Target, a phospholipase/carboxylesterase/thioesterase domain-containing protein from Flavobacteriales: MNKLPFFYIHRKSNLIDTPSPLLIMVHGYGSNENDLFSFAKALPDELTIISIRGDVDIQGIGFGWYDITMNLNGDKIYDIPKAIQSRDKVANCIDRCIDIFNIDKDNVTLMGFSQGSILINAVALTYPEKVKNIISLSGAIDPSIINLSKKSLKNLSFYISHGTLDEVLPFDLSKRSLKFLDENNLNYVFEDFPIGHGVSPENIKSMLNWIVKRLA

Starting design, a 66-residue minibinder: MVTEEEVFKDFDELMEKIGIILGEPISEERKEKILKRMKEDPGFRLLFVKYFGPLLKSKNKKLFLL

Co-folded model of the target and the binder:
């Protein structure tokens, strides 16, 4: 099949006759493919970058990967079956990218913010053979949507960042996520920043330094 | 923390910031529908304020939505 399962935009690799590393961008709830893609020019030129759009319409504002609602107590309720479907659809999207774009299949990076970060963590932990690097920005590890693989997780490397003042996804979620990674002997770097829910210039610089080293 | 009152007060500013992130302006018709739903649906209002409200405090146009 000569199509991706999502609407997308892309930046071509500067490599001509060599398979390129792939980076897939997965935006947050209520956003779209342009959000993270605004940083594409700062990312290493050898990357083929694909920024995908979520297939859930968020009340005509933007897109997401699964619905979220809040009850009157302020508790978040989310569509777990759809989140699992989206996890698998992103995994399929990786395979489609490899078929369509001249990709080094052993060099796939997923980059996500917020809901997108939660989703890519689930993709990597369920299908570790498909992913090498994970850039997890202001997200979490959600066991409810992970089918933890019995395959080796040793090839995975995580960059994880979180704002200490985050009122959308509280900072303590990052501590729970790190505990999960430690318990499963996963490789990661963790950075915190004195910001709310978002990604500061300092955060971006730290992430860029990390991915440059990972691609070298 | 951004309050519901701040979001209603600065709604046009918030919509402009969202449009920039999304890559296209949000139409006046769409803004009116969103605002109406915020007034009529408390669950939607809480969600909208929580997920989009933080953009009002951002000095960086490149902040990402939840």
């Amino acid at each position: 099949m000569n199509k991706l399962p999502f609407f997308y935009i892309h930046r071509k690799s500067n490599l001509i006759d060599t398979p390129s590393p792939l980076l897939i961008m997965v935006h947050g709830y209520g956003s779209n493919e342009n959000d993270l893609f605004s940083f594409a020019k700062a990312l290493p030129d050898e990357l083929t970058i694909i920024s995908i759009r979520g297939d859930v319409d968020i009340q005509g504002i933007g897109f997401g990967w699964y619905d979220i609602t809040m009850n009157l107590n302020g508790d978040k309720i989310y569509d777990i079956p759809k989140a699992i479907q989206s996890r698998d659809k992103v995994a399929n999207c990786i395979d489609r990218c490899i078929d369509i774009f001249n990709i080094d299949k052993d060099n796939v990076t997923l980059m996500g913010f917020s809901q997108g970060s939660i989703l890519i963590n689930a993709v990597a932990l369920t299908y570790p053979e498909k992913v090498k690097n994970i850039i997890s920005l202001s997200g979490a590890i959600d066991p409810s949507i992970i089918n933890l693989s019995k395959k080796s997780l040793k090839n995975l490397s995580f960059y994880i960042s979180h704002g200490t003042l985050d009122e959308v996804l509280p900072f303590d979620l990052s501590k729970r996520s790190l505990k999960f990674l430690d318990e499963n002997n996963l490789n990661y770097v963790f950075e915190d920043f004195p910001i709310g829910h978002g990604v500061s210039p300092e955060n971006i610089k730290s992430m860029l330094n990390w991915i440059v080293k990972r691609l070298a | 923390m951004v309050t519901e009152e701040e979001v209603f007060k600065d709604f046009d500013e918030l919509m402009e910031k969202i449009g920039i992130i999304l890559g296209e302006p949000i139409s006046e018709e769409r803004k009116e529908k969103i605002l109406k739903r915020m007034k009529e649906d408390p669950g939607f209002r809480l969600l909208f304020v929580k997920y989009f409200g933080p953009l009002l405090k951002s000095k960086n146009k490149k902040l990402f939505l939840l």

The binder's first helix lies against target Ser31, Asn32 and Asp35, and its second against Gln59 to Ile61. The third helix covers Tyr29, Ile61, Ile68, Met70 and Val168, while binder Phe64, in the tail, reaches a largely hydrophobic patch formed by target Asp35, Leu36, Phe39, Phe113 and Val199. All structures and outcomes here come from computer prediction, and none is a laboratory measurement.

## Mutant 1: S58Y and L63Y

Binder Ser58 has no lasting contact, and Leu63 only grazes target Asp35, Gly198 and Val199. The mutant is predicted to bind much more tightly and becomes the best design so far. Tyr58 rests on target His197 and hydrogen-bonds to its backbone, Tyr63 covers Ile195, Ser200 and Pro201, and binder Leu66 gains a backbone hydrogen bond to Asp35. The rings probably fill underused surface, though their separate contributions are unknown.

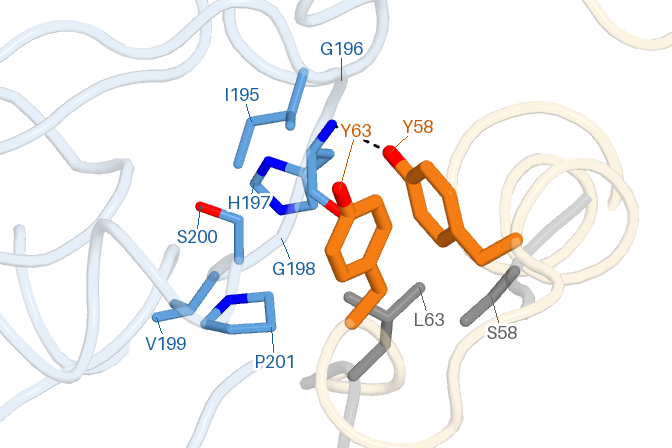
S58Y and L63Y near target Ile195 to Pro201, with old side chains gray, new ones orange and target residues blue. Dashes in these pictures mark polar contacts in a single prediction; the text follows the consensus of the predictions, so the two can differ.

## Mutant 2: I21E and Y63F

Binder Ile21 sits against target Asp35, and Tyr63 against Ile195, Ser200 and Pro201. This pair is computed to be strongly unfavorable. Phe63 still finds partners in Ser200, Pro201 and Ile204, but Glu21 brings a negative charge close to Asp35. Repulsion is the likely problem, and binder Leu22 and Leu66 lose backbone hydrogen bonds to Asn34 and Asp35, respectively.

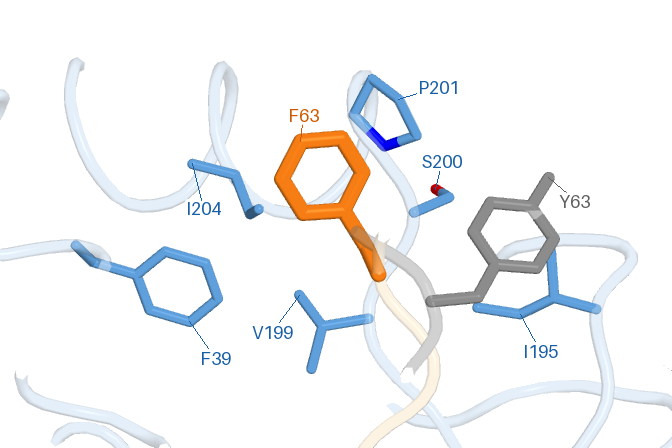
Y63F with target Phe39, Ile195, Ser200, Pro201 and Ile204.

## Mutant 3: P54K and L66A

Binder Pro54 brushes target Val168, while Leu66 contacts Ser31 and hydrogen-bonds through its backbone to Asp35. Predicted binding is weaker. Lys54 bonds to the backbone of target His197, but Ala66 makes only faint contacts. The tail rearranges, with Phe64 returning to the hydrophobic patch and Leu65 leaving target Phe39, which suggests that Leu66 helps hold it in place.

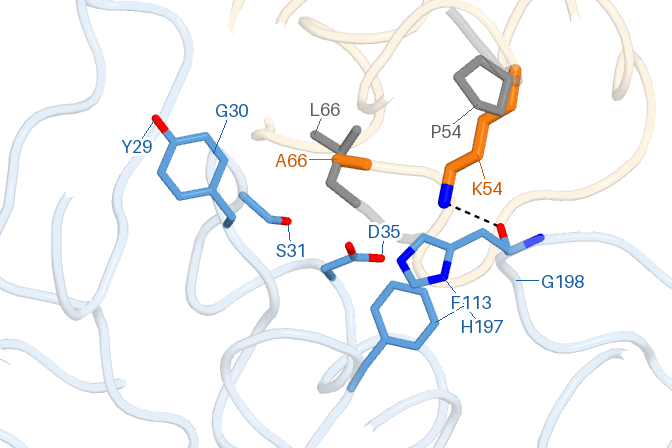
P54K and L66A with target Tyr29, Ser31, Asp35 and His197.

## Mutant 4: R37Q and Y63F

Binder Arg37 hydrogen-bonds to target Gln59, and Tyr63 lies on Ile195, Ser200 and Pro201. The substitutions are predicted to be neutral and are not kept. Gln37 preserves the hydrogen bond, and Phe63 stays on Ser200 and Pro201. Neither the charge at 37 nor the hydroxyl at 63 seems essential, pointing to Glu21 as the main liability in mutant 2.

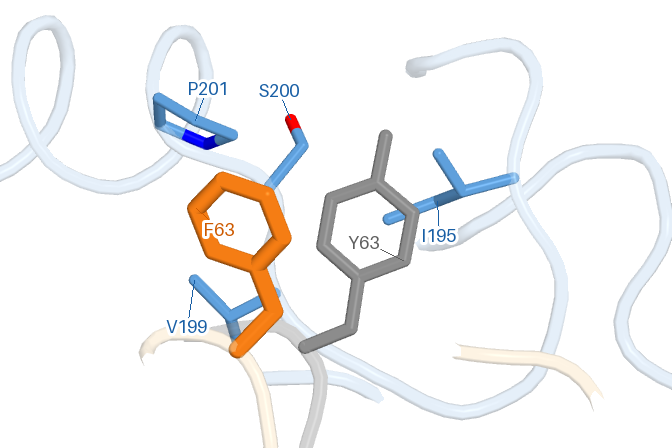
Y63F beside target Ile195, Val199, Ser200 and Pro201.

## Mutant 5: L22E and Y58L

Binder Leu22 nestles against target Ser31, Asn32 and Ile61, and its backbone bonds to Asn32 and Asn34. Tyr58 holds target His197. The mutant is predicted to bind far worse, and its placement is too uncertain to read contacts from. Burying a charge at 22 and removing the ring and hydroxyl at 58 could each be costly.

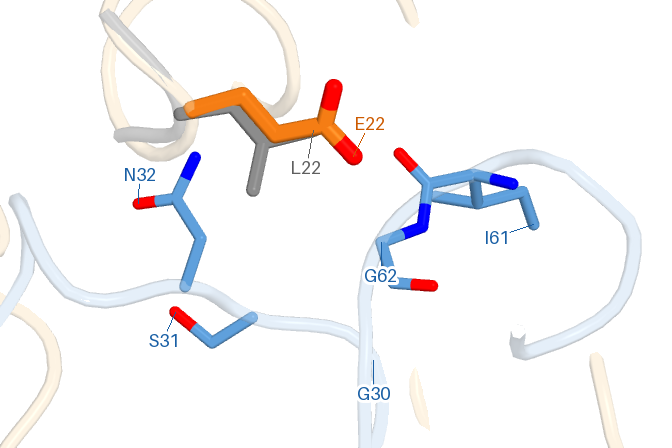
L22E laid onto the earlier design's pose, near target Ser31, Asn32 and Ile61.

## Mutant 6: I21V and K50F

Binder Ile21 touches target Asp35, and Lys50 lies across Met70 and Val168. The pair is computed to be favorable, giving a new best design so far. Val21 keeps the Asp35 contact, while Phe50 spans Met70, Val168 and now Lys76. A ring plausibly suits these greasy side chains and avoids a positive charge near Lys76, although valine may share the credit.

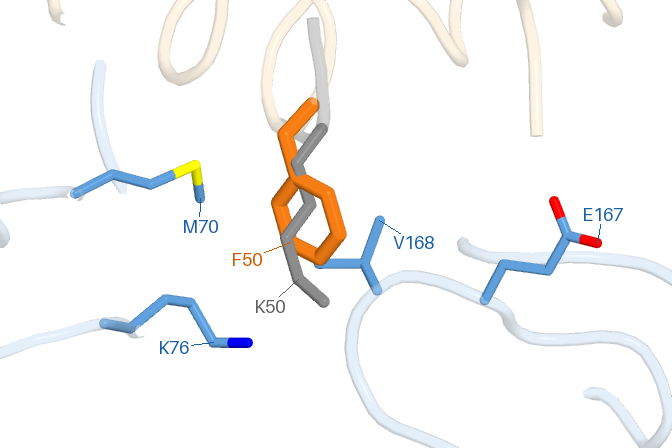
K50F among target Met70, Lys76, Glu167 and Val168.

## Mutant 7: V21H and Y58F

Binder Val21 contacts target Asp35, and Tyr58 now hydrogen-bonds to the backbone of His197 and Gly198. The mutant is predicted to bind more weakly. His21 adds a hydrogen bond to Asp35, but Phe58, lacking a hydroxyl, only rests on His197. The lost backbone bonds may outweigh the new one, or histidine may crowd its neighbor Leu22, which leaves target Ile61.

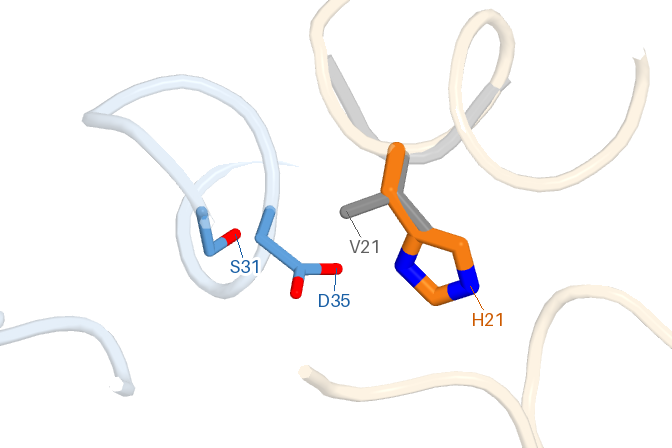
V21H beside target Ser31 and Asp35.

## Mutant 8: M1G and P42F

Binder Met1 lies on target Glu167 and bonds to it through the backbone, whereas Pro42 scarcely reaches Leu72. The substitutions are predicted to be highly deleterious, and no reliable binding geometry emerges. Glycine may give up a useful contact, or losing proline may disturb the start of the third helix.

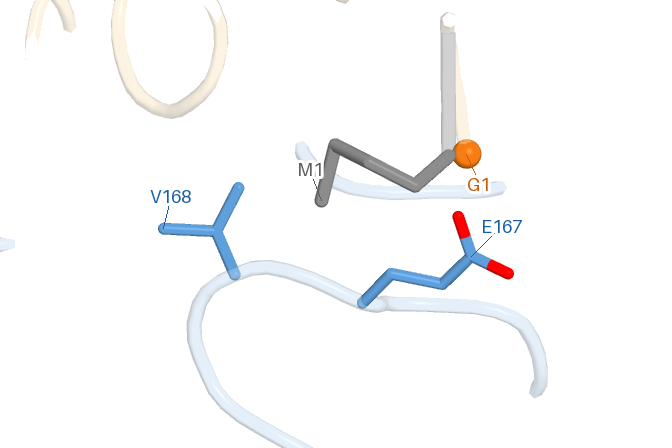
M1G superimposed on the earlier design's pose, with target Glu167 and Val168.

## Mutant 9: V21L and L22Y

Binder Val21 meets target Asp35, next to Leu22 on Ser31, Asn32 and Ile61. Much weaker binding is predicted, with no trustworthy arrangement of the complex. Both side chains grow, so a reasonable guess is that they overfill the space where the first helix approaches the target.

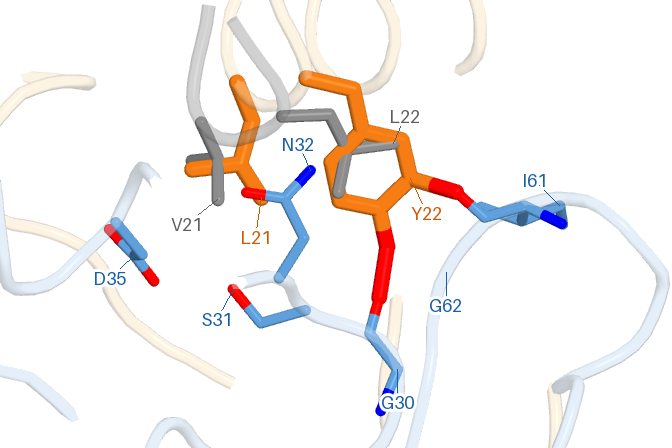
V21L and L22Y with target Ser31, Asn32, Asp35 and Ile61.

## Mutant 10: M1N and V21Y

Binder Met1 contacts target Glu167, and Val21 contacts Asp35. This combination is computed to be very unfavorable. Asn1 hardly reaches Glu167. Tyr21 hydrogen-bonds to Asp35, yet binder Leu22 loses its packing on Asn32 and its backbone bond to Asn34. A bulky residue at 21 may displace the helix, though the loss of Met1 could also matter.

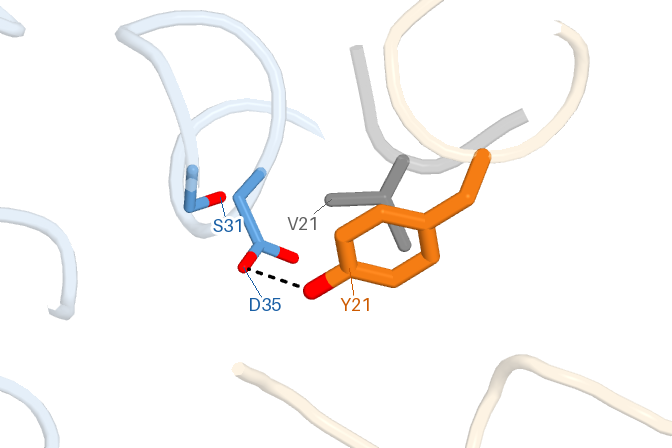
V21Y next to target Ser31 and Asp35.

## Mutant 11: F48V and L66Q

Binder Phe48 leans on target Ile61, while Leu66 touches Ser31 and makes backbone hydrogen bonds to Gly28 and Asp35. The mutant is predicted to bind worse. Val48 falls almost out of reach of Ile61, and Gln66 moves onto Tyr29 without those bonds. Thinner hydrophobic cover and a looser tail are both plausible causes.

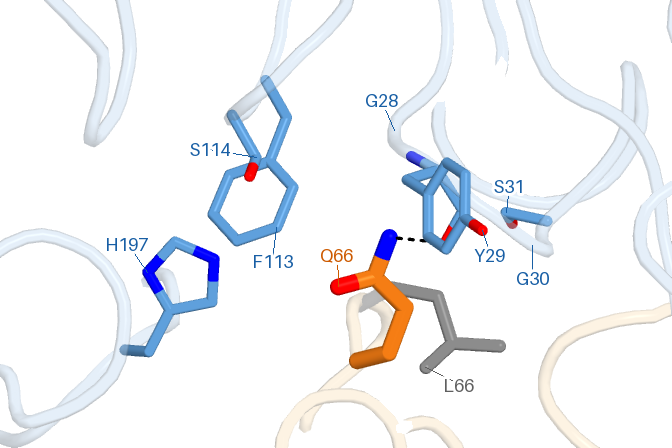
L66Q with target Gly28 to Ser31, Phe113 and His197.

## Mutant 12: L22Q and Y58F

Binder Leu22 fits against target Ser31, Asn32 and Ile61, and Tyr58 bonds to the backbone of His197 and Gly198. The prediction is for weaker binding. Gln22 retains the bonds to Asn32 and Asn34 and adds others to the backbone of Gly30 and Ile61, but packs less. Phe58 makes contact without hydrogen bonding. As in mutant 7, the missing hydroxyl is a suspect, though it is never removed alone.

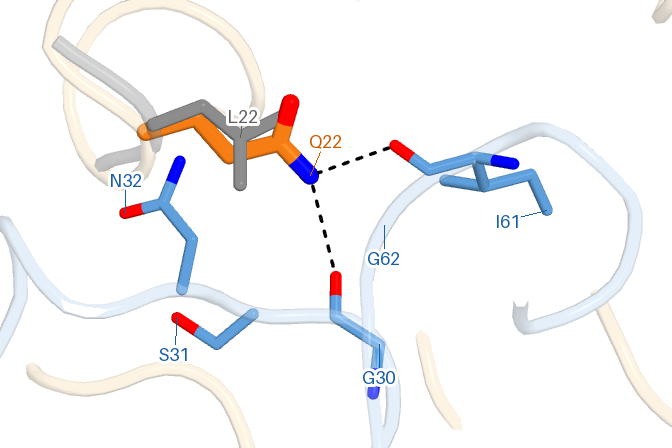
L22Q among target Gly30, Ser31, Asn32 and Ile61.

## Mutant 13: L65R and L66P

Binder Leu65 occupies the patch of target Asp35, Phe39, Phe113 and Val199, while Leu66 touches Ser31 and bonds to Gly28 and Asp35. The pair is predicted to be severely deleterious. Arg65 forms a salt bridge with Asp35 and a backbone bond to His197, but leaves Val199. Pro66, which has no backbone NH, makes only glancing contacts. The salt bridge apparently cannot repay a charge among aromatic rings, the lost anchoring at 66, or both.

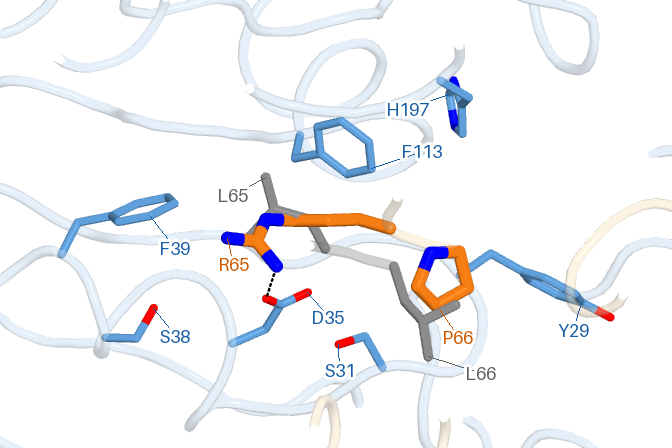
L65R and L66P near target Ser31, Asp35, Phe39, Phe113 and His197.

## Mutant 14: I18L and K62A

Binder Ile18 just skims target Ile61, as Lys62 does Phe39. The mutant is predicted to bind better and takes over as the best design so far. Leu18 settles onto Ile61, while binder Leu22 comes off it, and Ala62 remains marginal. Leucine's shape may fit Ile61 more closely, but the contacts do not reveal what removing the lysine contributes.

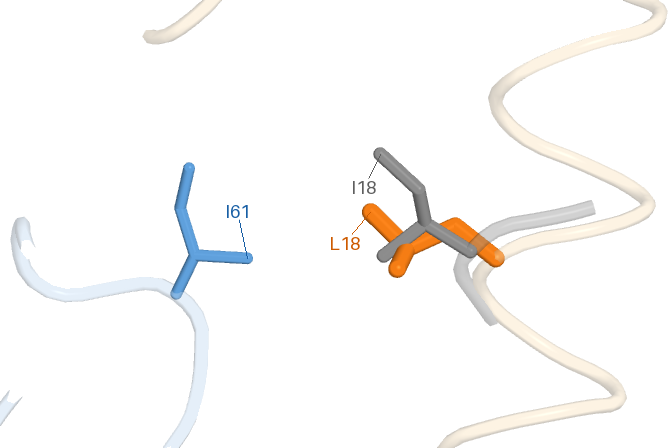
I18L beside target Ile61.

## Mutant 15: L22Q and I26F

Binder Leu22 contacts target Ser31 and Asn32, with backbone bonds to Asn32 and Asn34, and Ile26 has no regular target partner. Binding is predicted to be far weaker, and the binder cannot be placed with confidence. Since Gln22 still allowed a defined complex in mutant 12, Phe26 may add strain within the binder, but no contacts are available to confirm this.

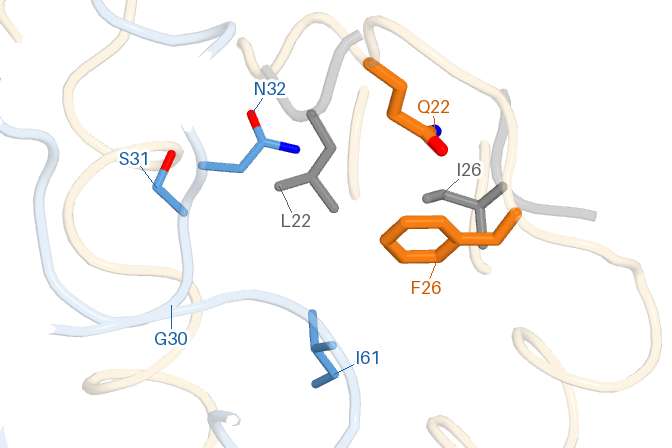
L22Q overlaid on the earlier design's pose, with target Gly30, Ser31, Asn32 and Ile61.

## The best design overall

Mutant 14 is the best overall, carrying I18L, I21V, K50F, S58Y, K62A and L63Y. It has a confidently modelled interface and is predicted to bind far more tightly than the starting design.

Final sequence: MVTEEEVFKDFDELMEKLGIVLGEPISEERKEKILKRMKEDPGFRLLFVFYFGPLLKYKNKAYFLL

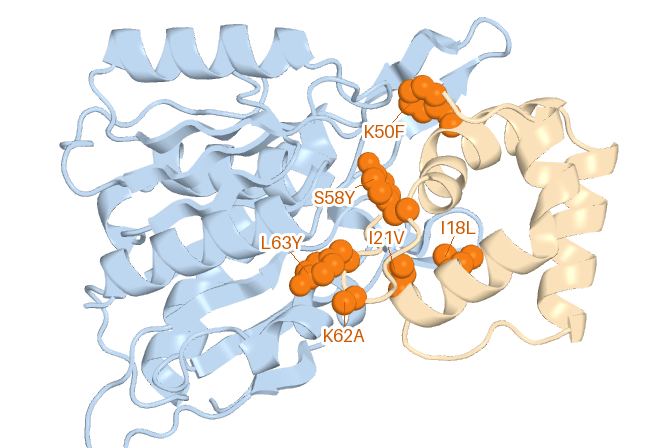
The final complex, with the target pale blue, the binder pale orange and side chains that differ from the start as orange spheres.

## What this target wants

Because substitutions come in pairs, preferences at single positions are inferences. The predictions favor aromatic residues at binder position 50, over target Met70, Lys76 and Val168, and at 63, near Pro201, where phenylalanine seems to serve as well as tyrosine. At 58 they favor tyrosine, whose hydroxyl can reach the backbone around target His197. Binder Leu18 and Phe48, with Phe44 and Phe52, give target Ile61 hydrophobic cover, and position 37 appears to need only a hydrogen-bonding partner for Gln59.

The predictions also favor a compact nonpolar residue at 21, leucine at 22 against target Ser31 and Asn32, and leucines at 65 and 66 to fill the Phe39 and Phe113 patch and anchor the tail. Methionine at 1 is worth keeping against target Glu167. They disfavor negative charge beside target Asp35, bulky residues at 21 and 22, and trading close packing for polar contacts: every mutant that adds a side-chain hydrogen bond or salt bridge to Asp35 is predicted to bind worse.